# Fitting a minibinder to a filarial thiamin pyrophosphokinase

The surface this binder covers is a hydrophobic patch on one helix, bordered by polar loops and charged side chains. It belongs to a thiamin pyrophosphokinase thiamin-binding domain-containing protein from Filarioidea. All structures here are modeled, and every verdict on binding is a prediction drawn from them, not a measurement.

The target sequence: MRRIQLLSPLLREDKIGVLWVNSEPQQSSAKLAQHLWNKSTFRSCTDGAANFIMTLVKIYRSENYLKPNLISGDFDSITIVARKFFESQVEIVETPDQDYTDMCKALQIIAERMRTKKLNISKVIVLGGLSGRFDHALSSLNSILQFDSCEITIIDGVNLVTILHEGSTNLEFTGGQNLLTGKCGVIPLIQRETIVSSSGLKWNLDKSELAFGKLISTSNEMVSNTVSISCTAPVVFTIELSEDALSLR

The starting binder, 88 residues long: GRRRRRRRLRRRLRRNQRQLRRMFRHIASRMEAMEEDDDENDEEEMEELDEMIDLYQEEAEEAERLERRLRRDGDDDDDRRRRRRRRR

Co-folded model of the target and the binder:
């Protein structure tokens, strides 16, 4: 059984890696993004994100927006200006493989460095990836689905999203309930029989088959500090962040 | 009263945030255009960019003031709810 403290990066956890992907964060969540970026142990971004990060660093000076440690991608979207701005101070890694998205390849680098102990981080937060084009949002879910060996959470706007892999998971929210509205959902993703049981939700699932075209759990509500999910295949867990979370500094 | 004031503050904050996004994108576009034209940017272009950044910073300070007001009102409401629950 896995135990996950989804809110620890927002509260006290400082051993996080952050990956900022190719979408400018929503302005309503910009302070939370700045907070997580600057408190992180390792800052990574995709090549398209480097462009707007350069602008942030120039506007706010480096003490208010730290430079990335790593920029990766196939480098068809980073501007020459941004590349020159970062290349003497930031590790730049070309990832030309077209079989994977830039986000997925960036996560592969981070996961490998965690596995080989080159990075001292325990969790990865992806900033962005759920706004803009709908197919890109689905691609973001597909990218994190491929990683079952490290905790990956996407934060974009009010959305906090993670994958719960097959088995039993306890999601613990103690100390951070004010950072959540409590509105949540459990969504099947892959073409495999997905049987889910839960506790701690207003509408618990009891050996329920989840599938698009049949049942997906939306507009659910957390009613306990602990939500337990048992699933026979990976599922998306999503929960809405409150205004207090978006205002963190 | 308080609910109406909070709704007005939220509307002001949302407008301010939309303006900040537009200004950010404009600044980013100007920086990319100037540096892509090679190493020679004239003083007028640099002064215009600095003015745009100053205006952005002013709007960002207003957003911070609005957010502080909204947090203060929310904290007071939470404190009242906690005190009422303790009495029961």
């Amino acid at each position: 059984m896995r135990r996950i403290q989804l809110l620890s990066p927002l509260l006290r956890e400082d051993k996080i890696g952050v990956l900022w992907v190719n979408s400018e964060p929503q302005q309503s969540s910009a302070k939370l993004a700045q907070h997580l970026w600057n408190k992180s142990t390792f800052r990574s971004c995709t090549d398209g994100a480097a462009n707007f990060i350069m602008t942030l660093v120039k506007i706010y000076r480096s003490e208010n927006y730290l430079k990335p440690n790593l920029i990766s991608g196939d480098f068809d979207s980073i501007t020459i200006v941004a590349r020159k701005f970062f290349e003497s101070q930031v590790e730049i890694v070309e990832t030309p493989d077209q079989d994977y998205t830039d986000m997925c390849k960036a996560l592969q680098i981070i996961a490998e460095r965690m596995r080989t102990k080159k990075l001292n981080i325990s969790k990865v937060i992806v900033l962005g990836g759920l706004s803009g084009r709908f197919d890109h949002a689905l691609s973001s879910l597909n990218s994190i689905l491929q990683f079952d060996s490290c905790e990956i959470t996407i934060i974009d706007g009010v959305n906090l999203v993670t994958i719960l892999h097959e088995g039993s998971t306890n999601l613990e929210f103690t100390g951070g309930q004010n950072l959540l509205t409590g509105k949540c959902g459990v969504i099947p993703l892959i073409q495999r029989e997905t049987i889910v049981s839960s506790s701690g939700l207003k509408w618990n699932l009891d050996k329920s088959e989840l599938a698009f075209g049949k049942l997906i759990s939306t507009s659910n509500e957390m009613v306990s500090n602990t939500v337990s999910i048992s699933c026979t295949a990976p599922v998306v867990f999503t929960i809405e962040l409150s205004e207090d979370a978006l205002s963190l500094r | 009263g308080r609910r109406r004031r909070r709704r007005r503050l939220r509307r002001r904050l949302r407008r301010n945030q939309r303006q900040l996004r537009r200004m950010f994108r404009h600044i980013a576009s100007r920086m990319e255009a100037m540096e892509e034209d090679d190493d020679e940017n004239d003083e007028e272009e640099m002064e215009e960019l600095d003015e745009m950044i100053d205006l952005y910073q002013e709007e960002a300070e207003e957003a911070e003031r609005l957010e502080r007001r909204l947090r203060r009102d929310g904290d007071d409401d939470d404190d009242r709810r906690r005190r009422r629950r303790r009495r029961r």

The binder lays two helices across this surface. Its Phe24 rests among the target's Phe52, Thr55, Leu56 and Ile59, while its Glu64 and Glu67 pair with the target's Lys31 and Arg249. Each variant is made from the running best and compared with it.

## The rim and the central patch

Suppose we might order the variant with R6E and E36D: should it bind better or worse? Neither; predicted binding is about the same. Binder position 6 makes no lasting contact before or after, and Asp36 in the loop only grazes the target's Lys84. Neither mutation is kept.

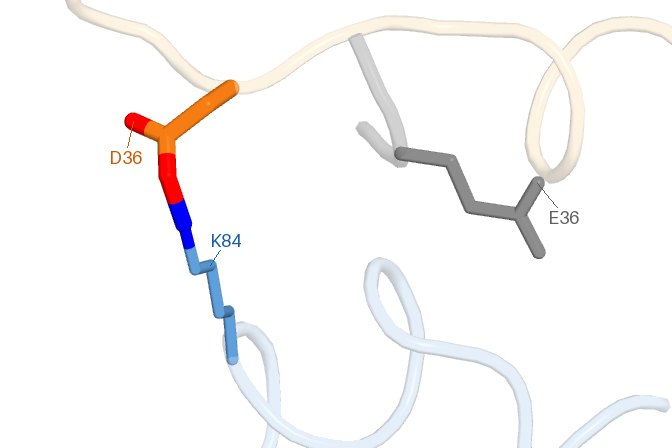
E36D near the target's Lys84, with the old binder overlaid on the new pose, the old side chain gray, the new one orange and target residues blue. Here and below, any dashes link polar atoms that lie close in one sampled model; the text follows the consensus of the predictions, so the two can differ.

Does Q17W make the binder stickier? No, the prediction is less sticky. The binder's Gln17, on the first helix, lies against the target's Gln27, but with tryptophan the model finds no reliable placement. A bulky ring may suit this polar edge poorly.

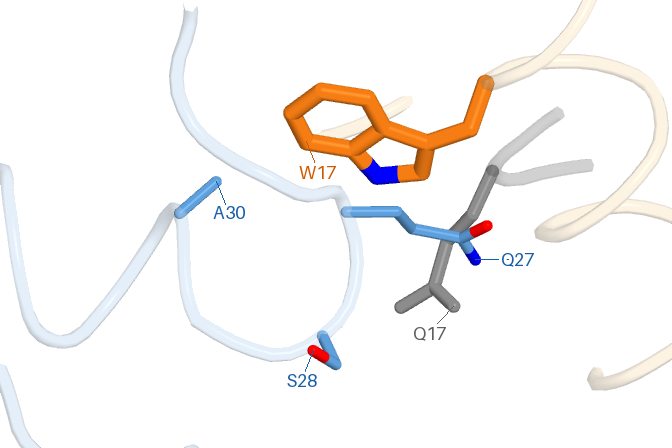
Q17W with the target's Gln27, Ser28 and Ala30.

Would E67D give a stronger or a weaker candidate? Weaker, the model suggests. On the second helix, Glu67 forms salt bridges with the target's Lys31 and Arg249. Aspartate keeps the charge but may lack the reach, although the complex is too uncertain to confirm this.

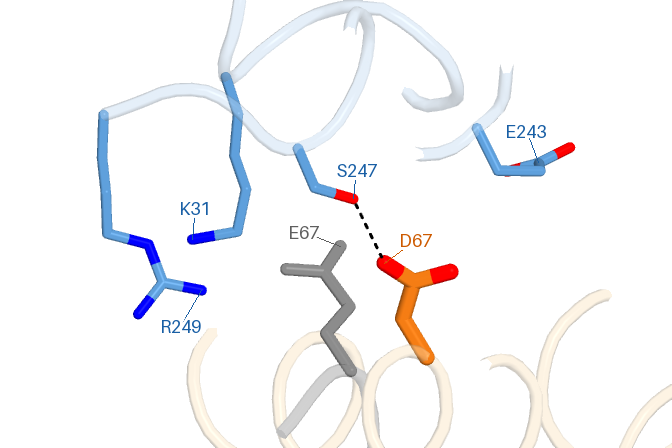
E67D with the target's Lys31, Glu243, Ser247 and Arg249.

Would an order for F24Y buy better or worse binding? Worse; predicted binding drops. The binder's Phe24 fills the hydrophobic patch, and with tyrosine no dependable arrangement emerges. The added hydroxyl is probably hard to accommodate beside the target's Leu56 and Ile59.

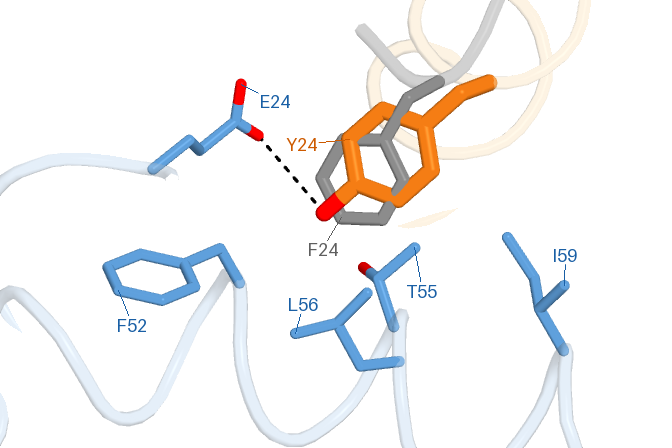
F24Y with the target's Glu24, Phe52, Thr55, Leu56 and Ile59.

## Along the first helix

Is the binder stickier with A28H? Yes, stickier in the model. Its Ala28 only brushes the target's Thr55, whereas histidine hydrogen-bonds to that residue and leans against the neighboring Asn51 and Phe52. A polar ring seems to suit this partly polar, partly aromatic spot. A28H enters the running best.

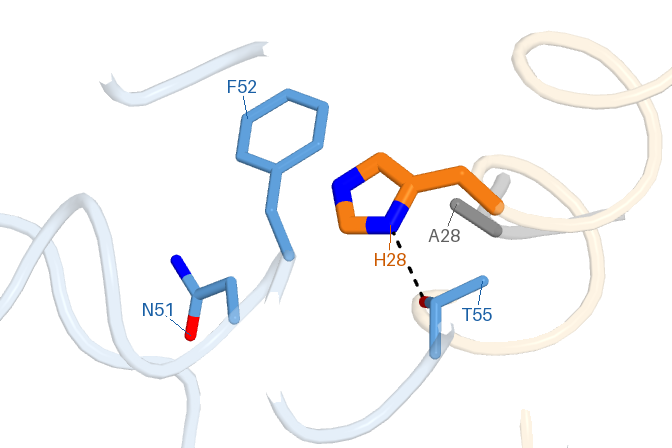
A28H with the target's Asn51, Phe52 and Thr55.

Do M31E and E35D together make a stronger or a weaker candidate? Far weaker, by prediction. The binder's Met31 lies against the target's Met54 and Lys58, and its Glu35 skims the target's Val81. The variant has no trustworthy placement. Replacing a nestled hydrophobic side chain with a charge is the likelier culprit, but neither mutation is tested alone.

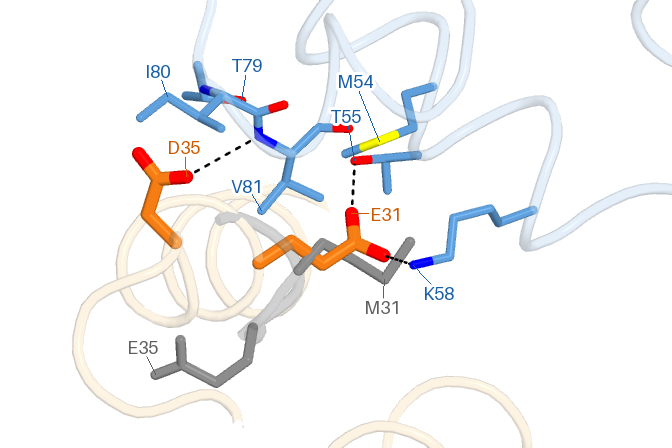
M31E and E35D with the target's Met54, Thr55, Lys58 and Val81.

With His28 in place, would we be ordering a better or a worse binder with Q17W? Worse; computed binding falls again. The binder's Gln17 now only grazes the target's Gln27, while tryptophan settles against both Gln27 and Ser28. These contacts do not explain the drop, but they show that touching more need not help.

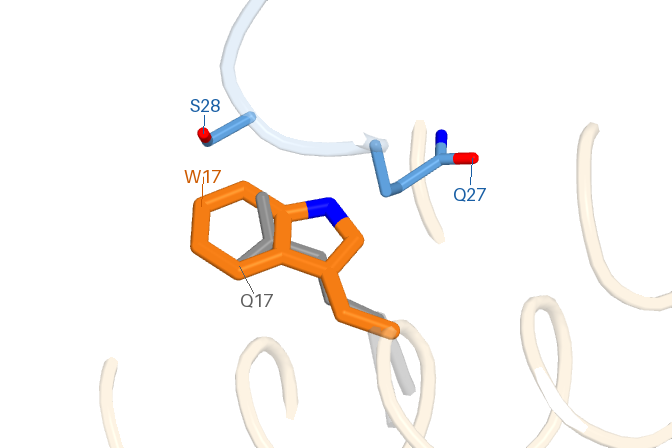
Q17W with the target's Gln27 and Ser28.

## The second helix's far end and the connecting loop

Do E64D and R68A make the binder stickier? Yes, it is predicted to be stickier. In the running best, Glu64 pairs only with the target's Arg249, whereas Asp64 engages Lys31 as well. The binder's Arg68 sits close to that same arginine, positive against positive, and alanine removes the presumed repulsion. Either mutation could be responsible, and both are carried forward.

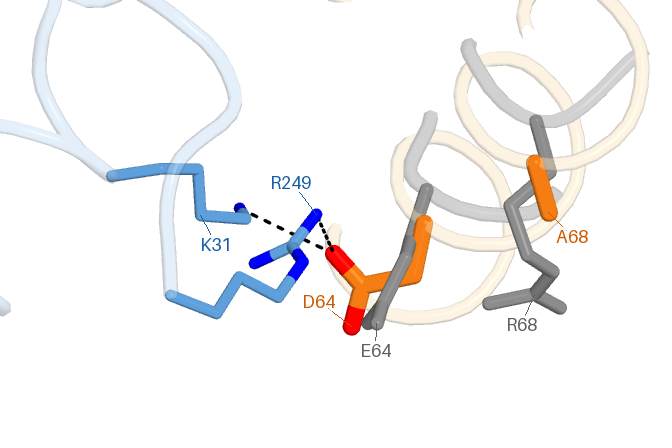
E64D and R68A with the target's Lys31 and Arg249.

Is the E32L variant a stronger or a weaker candidate? Neither; it seems equivalent in the model. Leucine, late in the first helix, keeps glutamate's contact with the target's Thr79 and adds Asn51. However, the binder's Glu36 loses a salt bridge to the target's Lys84, perhaps canceling any gain. Glu32 stays.

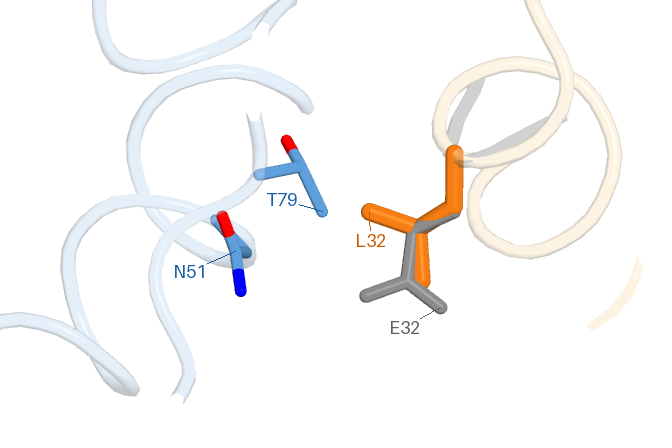
E32L with the target's Asn51 and Thr79.

If we order E32L together with R71I, is binding better or worse? Worse, according to the prediction. Leu32 sits as before, while Ile71 gives up the arginine's hydrogen bond to the target's Ser247. Since E32L alone is neutral, R71I is the probable cause. That bond may outweigh the arginine's awkward closeness to the target's Arg249.

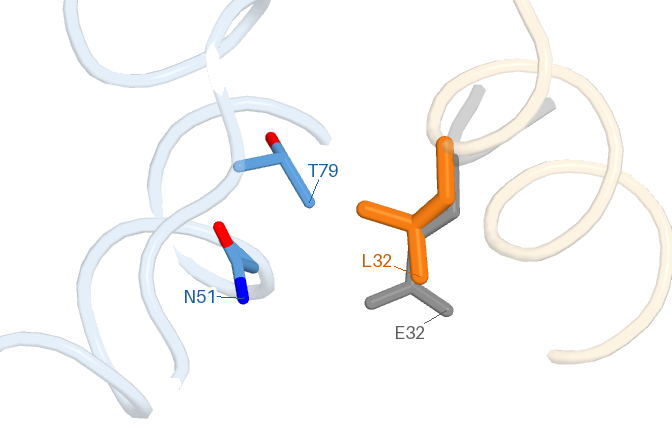
E32L, from the variant with R71I, beside the target's Asn51 and Thr79.

Does E35I add stickiness? No, the model finds it about equally sticky. Isoleucine in the loop fits more snugly than glutamate against the target's Val81, but the binder's Glu36 lets go of the target's Lys84. One contact appears to be traded for another, and the mutation is set aside.

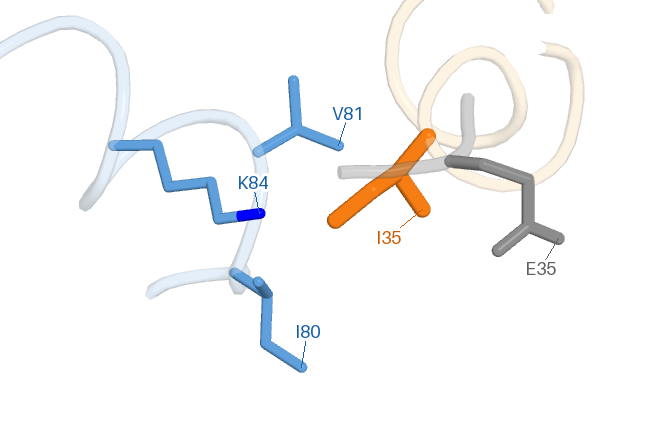
E35I with the target's Ile80, Val81 and Lys84.

Would D64Q yield a stronger or a weaker candidate? Much weaker, the computation suggests. The binder's Asp64 bridges the target's Lys31 and Arg249, while neutral glutamine holds on to neither. Contacts with the target's Glu24 and Gln27 also shift. Both acids engage this basic patch, so negative charge appears to be what it needs.

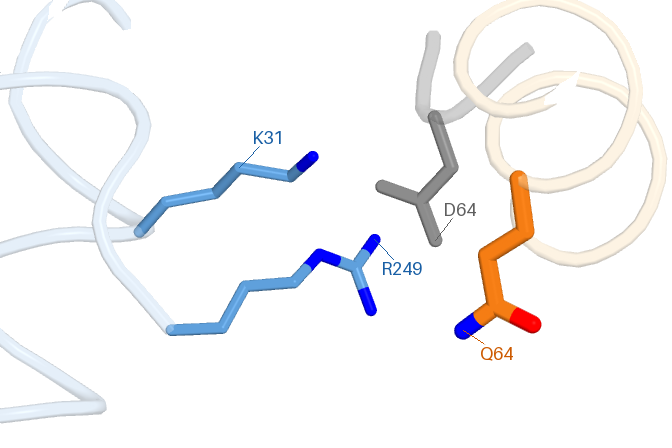
D64Q with the target's Lys31 and Arg249.

## The first helix and the target's polar loop

Should we expect better or worse binding from an order of R21K? Neither; it is modeled as about the same. At binder position 21, arginine and lysine alike only brush the target's Glu24 and Gln27. One long, positive side chain seems as good as the other, and arginine stays.

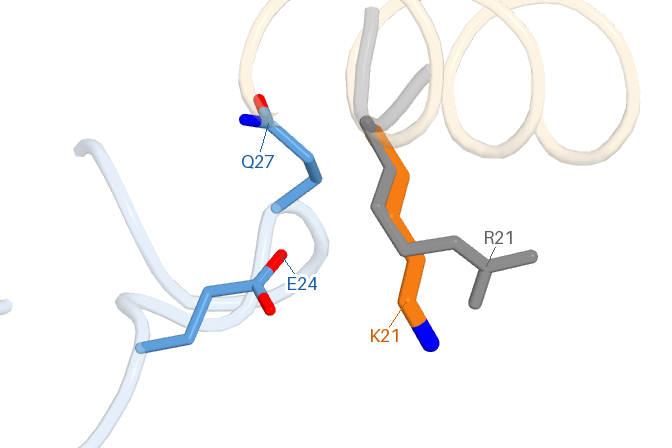
R21K with the target's Glu24 and Gln27.

Do R10K and F24Y make the binder stickier? No, far less sticky by prediction. The binder's Arg10 forms a salt bridge with the target's Glu243, which lysine does not maintain. Tyr24 retains the target's Thr55, Leu56 and Ile59 but loses Glu24, Pro25 and Phe52. F24Y also fares worse alone on the starting design, so it probably contributes, while the share of R10K is unknown.

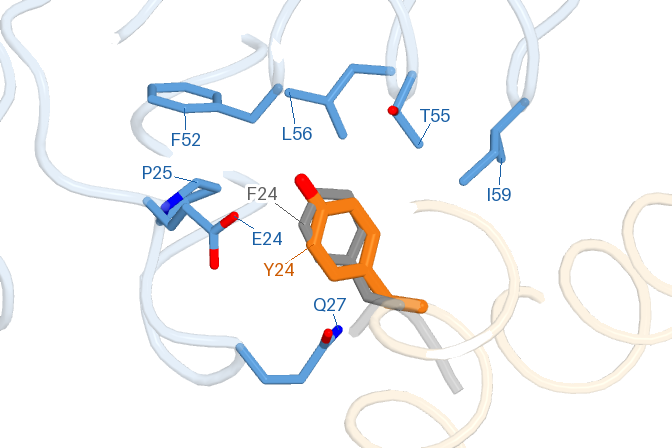
F24Y, from the variant with R10K, among the target's Glu24, Pro25, Phe52, Thr55, Leu56 and Ile59.

Does R21Q make a stronger or a weaker candidate? Stronger, it seems from the model. Where arginine makes only glancing contact, glutamine hydrogen-bonds to the target's Glu24 and to the backbone of its Pro25 and Gln27. A shorter amide that can both donate and accept hydrogen bonds appears to fit this loop better than either positive side chain. R21Q joins the running best.

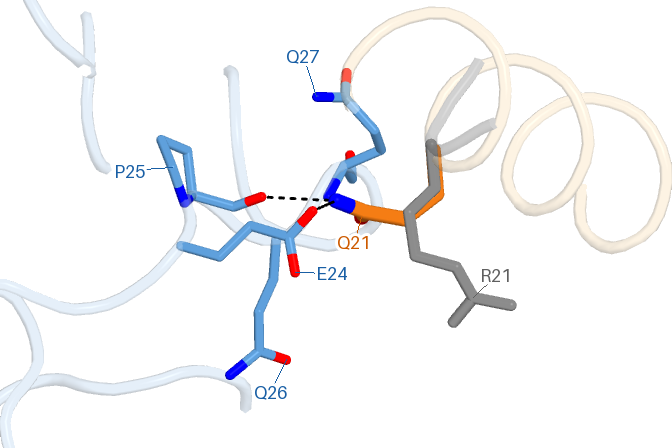
R21Q with the target's Glu24, Pro25, Gln26 and Gln27.

## The second helix beside the target's Ile59

Would ordering Q57R get us better or worse binding? Neither; the prediction hardly moves. Arginine preserves glutamine's hydrogen bond to the backbone of the target's Ile59, and brings a positive charge near its Arg61 at no evident net cost. Gln57 stays.

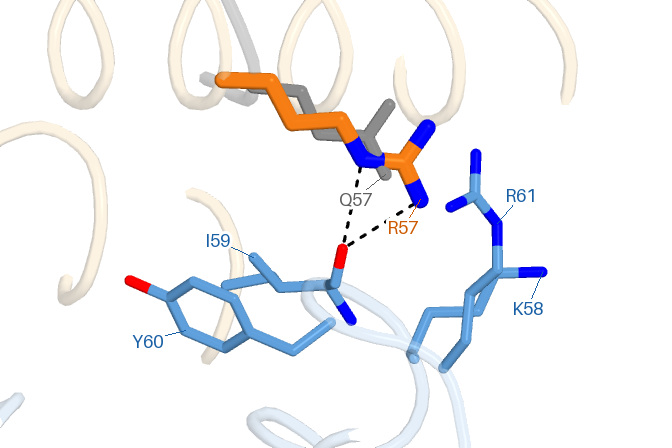
Q57R with the target's Lys58, Ile59, Tyr60 and Arg61.

Does I53L make the binder stickier? No, it is computed to be less sticky. Isoleucine and leucine both rest against the target's Ile59, so the contacts leave the drop unexplained. Their different branching may matter.

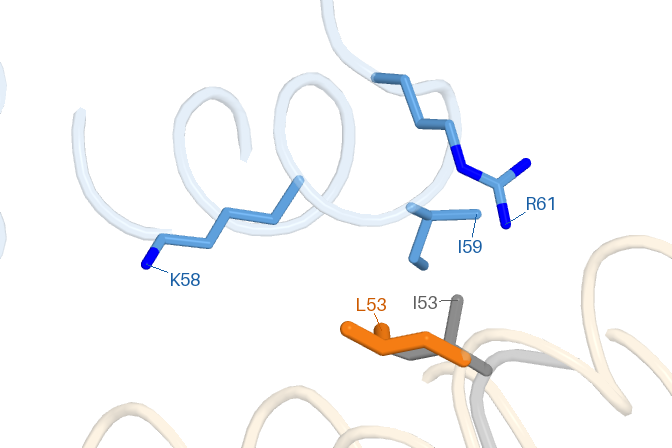
I53L with the target's Lys58, Ile59 and Arg61.

## The whole interface

The best design overall carries R21Q, A28H, E64D and R68A. It is predicted to bind far better than the start, with a confidently modeled interface.

Its sequence: GRRRRRRRLRRRLRRNQRQLQRMFRHIHSRMEAMEEDDDENDEEEMEELDEMIDLYQEEAEEADRLEARLRRDGDDDDDRRRRRRRRR

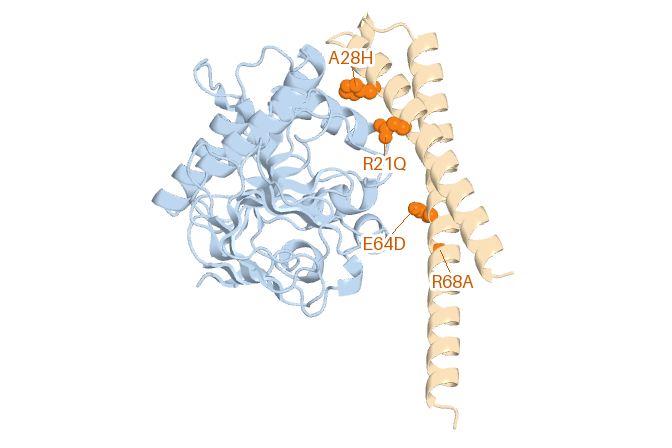
The final complex, with the target pale blue, the binder pale orange and side chains that differ from the start as orange spheres.

What does this target want? At its central patch, the predictions favor hydrophobic binder residues: phenylalanine at 24, isoleucine at 53 and probably methionine at 31. Beside these, they favor hydrogen bonding, with histidine at 28 for the target's Thr55 and glutamine at 21 for its polar loop.

Facing the target's Lys31 and Arg249, they favor an acid at binder position 64, best seen as aspartate together with alanine at 68, and glutamate at 67. Arginine seems worth keeping at 71, and possibly at 10. Extra hydrophobic contact at 32 or 35 brings no predicted gain. The predictions disfavor tryptophan at 17, tyrosine at 24, leucine at 53, loss of the charge at 64 and a shorter acid at 67.